# A nanobody against an OmpR family response regulator

The target is a DNA-binding response regulator of the OmpR family, and the sequence used here may be a single domain of it. The binding site spans two helices rich in acidic residues, their adjoining loops, the N-terminus and part of a helix near the C-terminus.

Target sequence: MRKTVLVVEDEFLIAMDLKLLLERHGWWVLGPAASVEEALALMDEELPAVAILDVTLRDGTVSLVAEALRAEDIPFVVASAYDKPEHVGGEILAGAPNVGKPTDQRLLLAALEQAIYRMNGTSLPLDP

Starting nanobody: QGQLVESGGGLVQPGGSLRLSCADAGDINSRKRMAWYRQAPGKERELVARITAFGRTKYADFVKGRFTISRDNAKSTLYLQMNSLKPEDTAMYYCARRVPRGLSGNAYYWGQGTRVTVSA

Computed backbone of the complex, before any changes:
Amino acid sequence: MRKTVLVVEDEFLIAMDLKLLLERHGWWVLGPAASVEEALALMDEELPAVAILDVTLRDGTVSLVAEALRAEDIPFVVASAYDKPEHVGGEILAGAPNVGKPTDQRLLLAALEQAIYRMNGTSLPLDP
Amino acid sequence: QGQLVESGGGLVQPGGSLRLSCADAGDINSRKRMAWYRQAPGKERELVARITAFGRTKYADFVKGRFTISRDNAKSTLYLQMNSLKPEDTAMYYCARRVPRGLSGNAYYWGQGTRVTVSA
């Protein structure tokens, strides 16, 4: 199973820089999605292992994408300059790691790996 | 981890209708991806329909507009309305809920099934 990351970012150059960085480090990028509608449509066809969410997008805040991810128990990190992104993008974002904007590449990569590790480290029953 | 309990199956004539229900007793807020699958004797289990967290639906080609998947979030219940039933729809019908498993995103938890028989 490949490591798939959903990138939700509406600034084209930032999104492409993230895509190139992630691909160079062994990630398969779902998207990037520039809008809430696009992100949800991508998730309809393929669910990622983890996501990177910009807090505000041209069609609203990212809260609906975060709600869909939480419903599927998919971890995510937030890329925001705000200390408490949940005050801008809603309480659904509370507790998610914030990798900042501008985003440090090493911090981002570590946060993604830690997010997957925490999910895999949960004591879940074996697949029946 | 709730249990999935299907009901609503039975014997029906060709052209008839049935409404299948699947109660997810462990999840009052049913925003999870869920699906209906079916398995006829001697055949592999196949997708019938699925619904996502925000109600987006997908149907197998053989459905051809005859079935409708829906969900009542207040009752944590998934439905399959089956109209214009044909003998080839005869099968055991299963409710499925996605269970997260690290890098995997597929539906993994099954109910016990409810039998649908379409015959003259």

Residues are numbered sequentially along each chain, without an antibody numbering scheme. On the target, one acidic helix carries E37, D44 and E45, and the other carries E67 and E72, followed by D73 in a loop. All structures and changes in binding are computed predictions, unconfirmed by measurement. Each design is built on the running best, initially the starting nanobody, and compared with it.

## CDR1 and the acidic helices

The first design makes R31L, replacing a binder arginine that forms a salt bridge with target E67. After R31L, the predicted affinity for the target is about the same. The leucine only grazes target A71, so the salt bridge appears dispensable, as ion pairs exposed to water often are. The starting nanobody remains the running best.

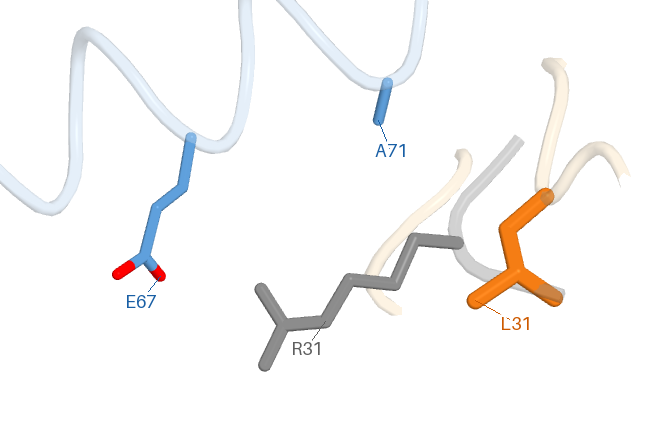
R31L beside target E67 and A71, with the old side chain in gray, the new one in orange and target residues in blue. Only one of the repeated predictions is pictured each time, with dashes for its possible hydrogen bonds; some don't hold up in repeat predictions, and the text doesn't count them.

Binder R33 hydrogen-bonds to the backbone of target M43 and D44, rests against L47, and uses its own backbone to bond to E72. Given R33D, the model would expect diminished binding. No reliable pose emerges, and R33 stays. A likely reason is that aspartate brings a negative charge toward backbone carbonyls and acidic side chains.

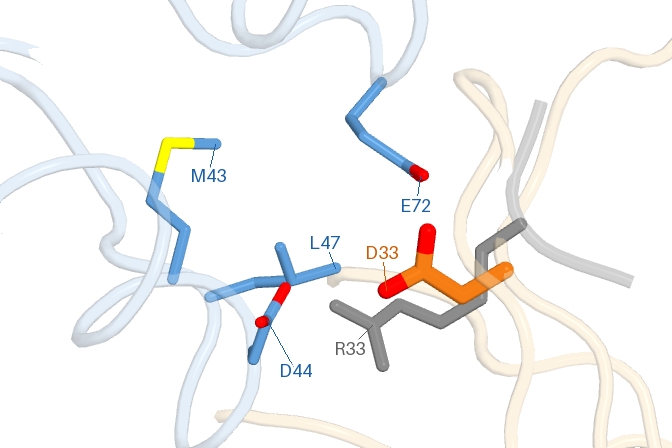
R33D with target M43, D44, L47 and E72.

The next design combines K32G, R33L and F54E. Besides changing R33, it replaces K32, which pairs with target D73, and F54 of CDR2, which lies against target L40, L64, E67 and A68. Carrying these substitutions, the binder is predicted to be impaired relative to the running best. It cannot be placed with confidence and is set aside. Glutamate seems a poor match for a largely nonpolar patch edged by acid, but the three effects cannot be separated.

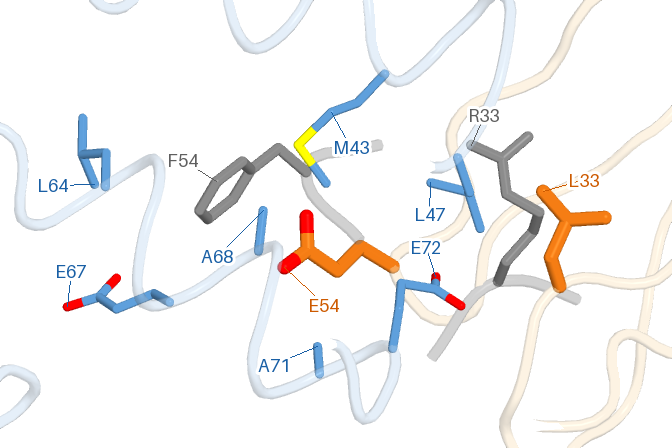
R33L and F54E with target M43, L47, L64, E67, A68, A71 and E72.

R33Y puts an aromatic ring in place of the arginine that reaches target M43, D44 and L47. The R33Y variant is computed to bind much like the running best, and is not kept. Y33 retains only the backbone hydrogen bond to target E72. Elsewhere, binder S104 gains hydrogen bonds to target R2 and T4, while binder R98 stops packing against E72. The new bonds may offset the losses, and position 33 evidently need not be positive in this setting.

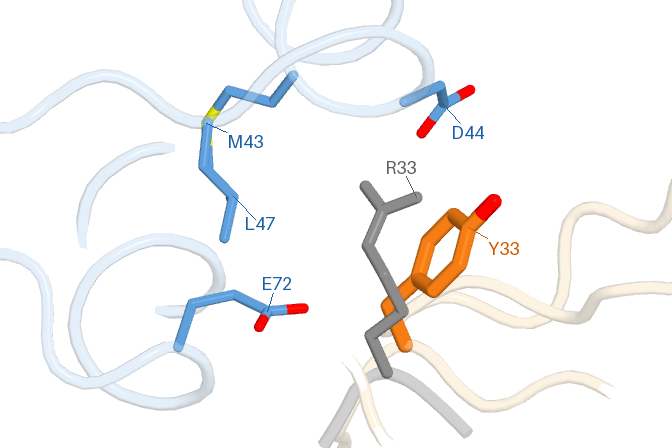
R33Y with target M43, D44, L47 and E72.

## CDR3 and the ends of the target chain

Y108K replaces a binder tyrosine that only brushes target D127. Following Y108K, the complex is predicted to be less stable, so the tyrosine stays. There is no dependable pose, and so faint a contact does not explain the loss.

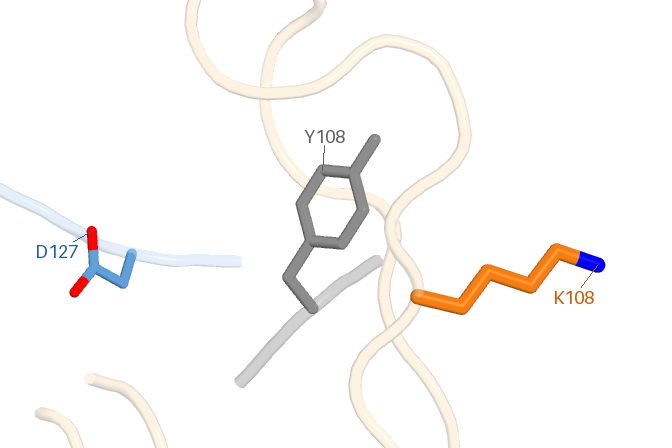
Y108K beside target D127.

S104G removes a CDR3 side chain that lightly touches target M1. After S104G, the predicted affinity is higher, and this design becomes the running best. G104 makes only a glancing contact with target A49, so direct contacts hardly account for the gain. Glycine may let the loop sit closer, or adopt backbone angles that serine disfavors.

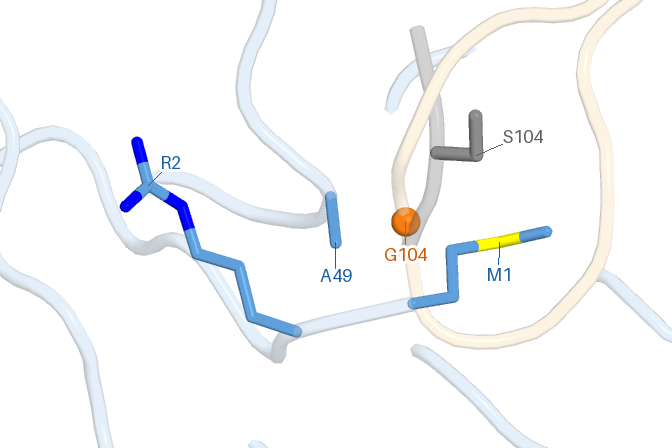
S104G with target M1, R2 and A49, the old binder being laid onto the new pose.

K58Y, G102T and G104V come together. Binder K58 packs and forms a salt bridge with target E45, the backbone of G102 bonds to target N120, and G104 sits near target A49. Given all three, the model would expect greatly diminished binding. The design has no trustworthy pose and is dropped. The lost charge pair could be responsible, as could branched side chains at either of two flexible loop positions.

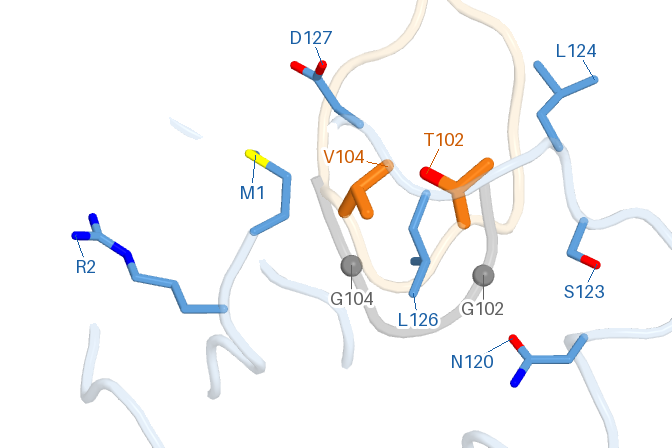
G102T and G104V with target M1, R2, N120, S123, L124, L126 and D127.

## Around target E72 and L47

Binder R98 lies against target L47 and E72, engaging the latter through both a salt bridge and a hydrogen bond to its backbone. Carrying R98F, the binder is predicted to be severely impaired relative to the running best. Its placement is uncertain, and R98 stays. Phenylalanine probably fails because it brings a rigid, bulky ring with no hydrogen-bond donor for target E72.

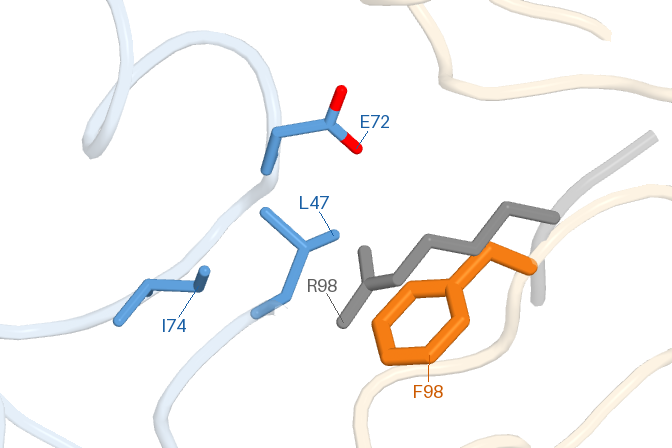
R98F with target L47, E72 and I74.

K32P removes the binder lysine that pairs with target D73. The K32P variant is predicted to bind about as well as the running best, and is not carried forward. Proline only skims target A71 and E72. Binder R33 gains a salt bridge with E72, which may compensate for the missing pair and for some packing lost at target D44 and L64.

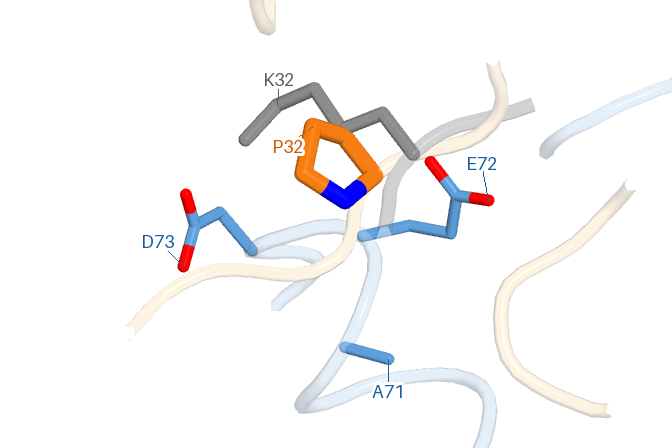
K32P with target A71, E72 and D73.

R98S puts a short polar side chain where arginine meets target L47 and E72. Following R98S, the modelled complex is more stable, and the running best now carries S104G and R98S. Serine still hydrogen-bonds to target E72. In CDR2, R50 gains a salt bridge with target E45, T52 bonds to D44, and F54 meets L40, although binder R33 and F54 lose some other packing. Unlike phenylalanine, serine keeps a polar link, and its small size may let neighboring loops settle differently.

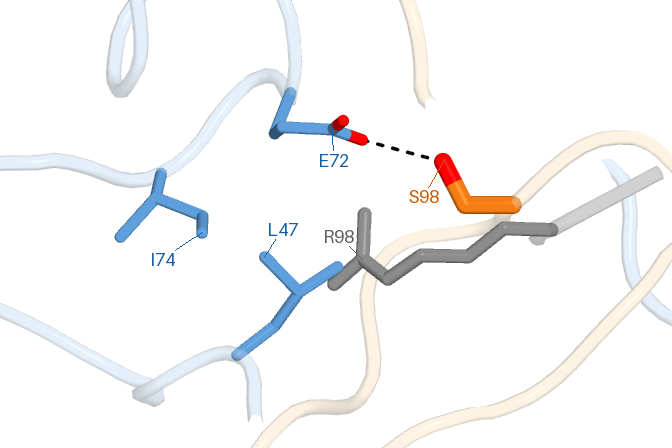
R98S with target L47, E72 and I74.

The next design combines S30G, L103F and G105Y. Binder S30 is in slight contact with target A71, and L103 lies against target M1 and K3. L103 and G105 also form backbone-to-backbone hydrogen bonds with target T4 and L47, respectively. After these substitutions, the predicted affinity is far lower, and none is kept.

G30 has no lasting contact, while F103 rests on target I116 and Y105 on target M1. Both backbone bonds disappear, along with one from binder N106 to target E45. The larger rings may pry CDR3 away from the target backbone, though no substitution is tested alone.

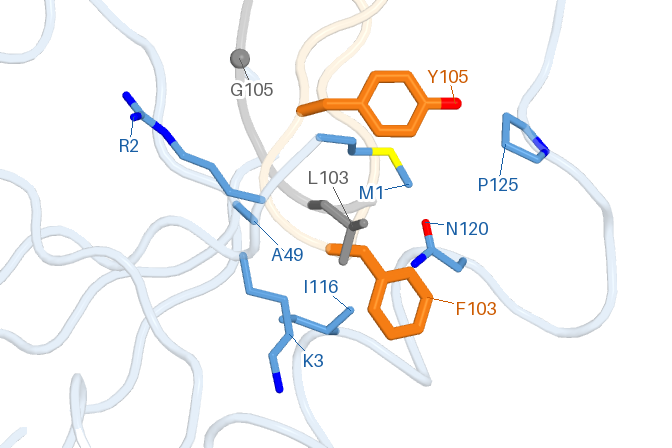
L103F and G105Y with target M1, R2, K3, A49, I116, N120 and P125.

## The backbone of target M43 and D44

R33L now appears alone, removing the binder side chain that bonds to the backbone of target M43 and D44. Given R33L, the model would expect much weaker binding. No convincing pose is found, and the running best stands. With serine at binder position 98, there is probably no nearby side chain long enough to take over those bonds.

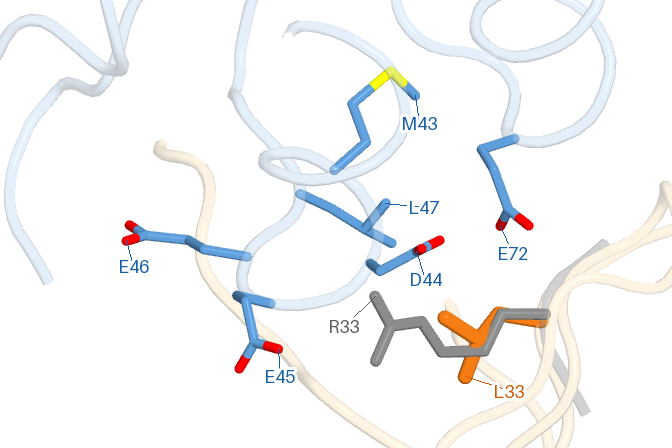
R33L with target M43, D44, E45, E46, L47 and E72.

Another design joins R33L with R50H and S98R. Binder R33 bonds to the target backbone as before, R50 contacts target D44 and pairs with E45, and S98 bonds to target E72. Carrying all three, the binder is predicted to be greatly improved, and it becomes the running best.

The pose shifts. R98 now hydrogen-bonds to the backbone of target M43 and D44, while lying against L47 and pairing with E72. L33 keeps its backbone bond to target E72, H50 rests on D44, and F54 moves from target L40 and L64 to E67, A68 and A71. Arginine at 98 seems to inherit the job of R33, which would explain why leucine is now tolerated, although the gain belongs to the combination. The cost of a substitution can depend heavily on its neighbors.

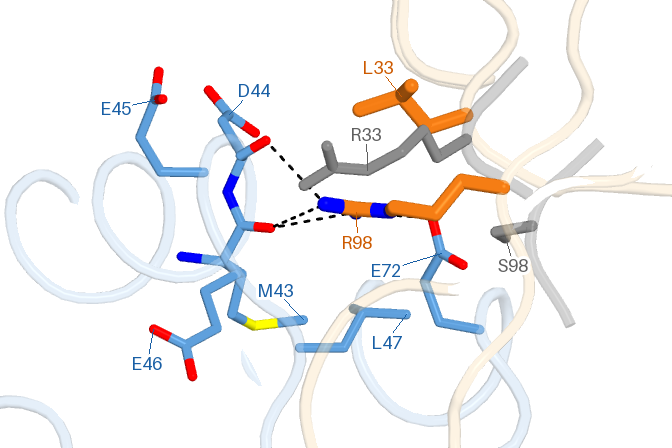
S98R and R33L with target M43, D44, E45, E46, L47 and E72.

## Side chains surrounding target D44

T52I changes a CDR2 threonine that scarcely reaches target D44. The T52I variant is predicted to be a far weaker binder than the running best, so T52 stays. Isoleucine packs against D44, but binder H50 loses its contact there, and F54 loses target A68 and A71. A larger, nonpolar group beside the carboxylate may crowd its neighbors while offering no hydrogen bond.

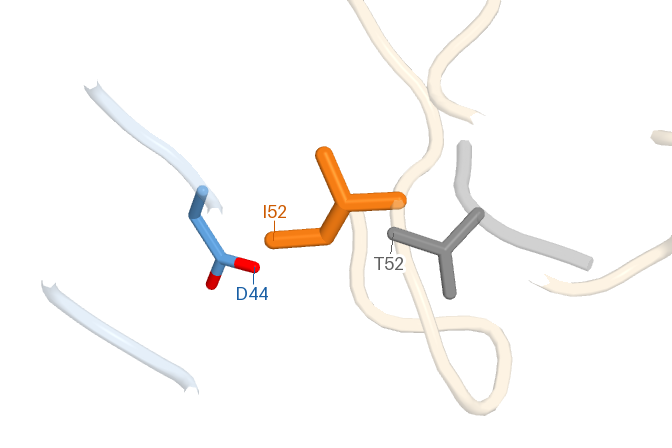
T52I beside target D44.

Binder R56 forms salt bridges with target E37 and D44 and lies along L40 and D44. Following R56N, the complex is computed to be much less stable, and R56 is retained. Asparagine makes only marginal contact with D44. Binder K32 also loses packing on target E72, as does F54 on A71. The short, neutral amide apparently lacks the reach and charge to span both acids.

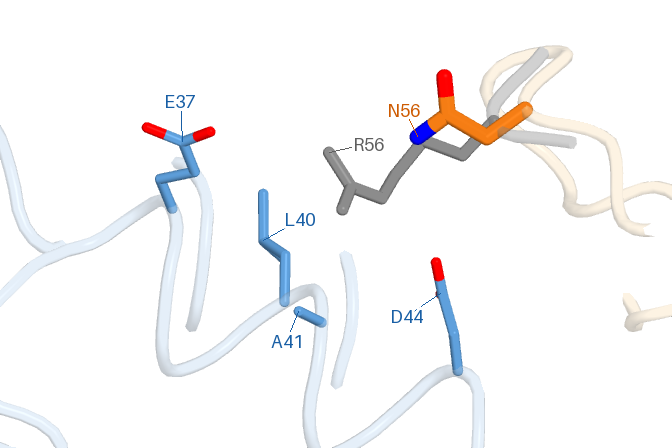
R56N with target E37, L40, A41 and D44.

L33K places a positive charge where the binder's leucine bonds to target E72 through its backbone alone. After L33K, the predicted affinity is essentially the same, and L33 stays. Lysine keeps that bond and adds one to the backbone of target D44. Binder T52 gains contacts with D44 as H50 loses its own, and F54 trades target A68 and A71 for L40. These changes seem to cancel, perhaps because binder R98 already serves this stretch of backbone.

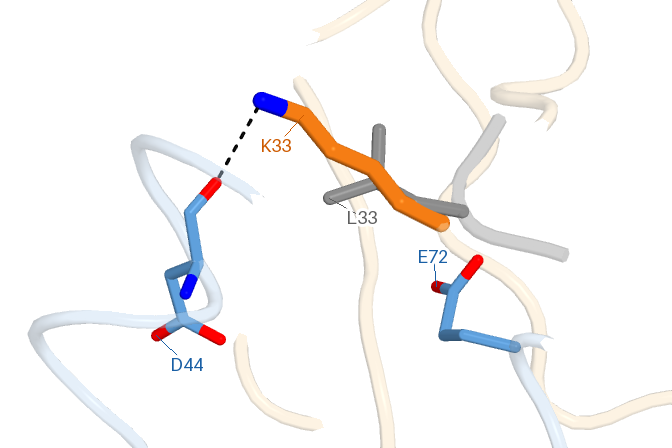
L33K with target D44 and E72.

## What this target wants from a binder

The best design overall carries R33L, R50H and S104G, with position 98 back at its original arginine. It is predicted to bind far better than the starting nanobody, and its interface is modelled with confidence.

Its sequence: QGQLVESGGGLVQPGGSLRLSCADAGDINSRKLMAWYRQAPGKERELVAHITAFGRTKYADFVKGRFTISRDNAKSTLYLQMNSLKPEDTAMYYCARRVPRGLGGNAYYWGQGTRVTVSA

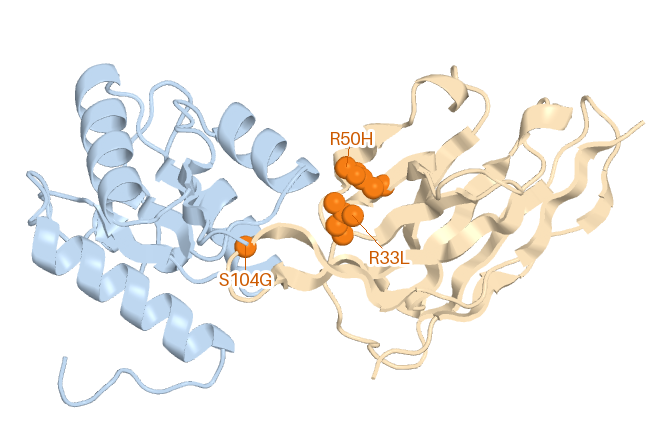
The whole final complex, with the target in pale blue, the binder in pale orange and side chains that differ from the start as orange spheres.

The predictions favor well-placed arginines over positive charge in general. Binder R56 spans target E37 and D44, and R98 ties the backbone of target M43 and D44 to E72. The charges at binder positions 31 and 32 can each be removed with little predicted effect. Position 33 accepts leucine or lysine alongside H50 and R98, but leucine fares badly alongside R50 and S98.

Around these anchors, the favored design lays an aromatic F54 on target E67, A68 and A71, rests H50 on target D44, and pairs K58 with target E45, though none of these binder positions is varied alone. In CDR3, the predictions favor glycine at 104, within a loop where L103, G105 and N106 hydrogen-bond to the target backbone.

The predictions argue against aspartate at binder position 33, isoleucine at 52, asparagine at 56, phenylalanine at 98 and lysine at 108. With less certainty, because the evidence comes from combined substitutions, they also discourage an acid at 54 and added bulk from 102 to 105.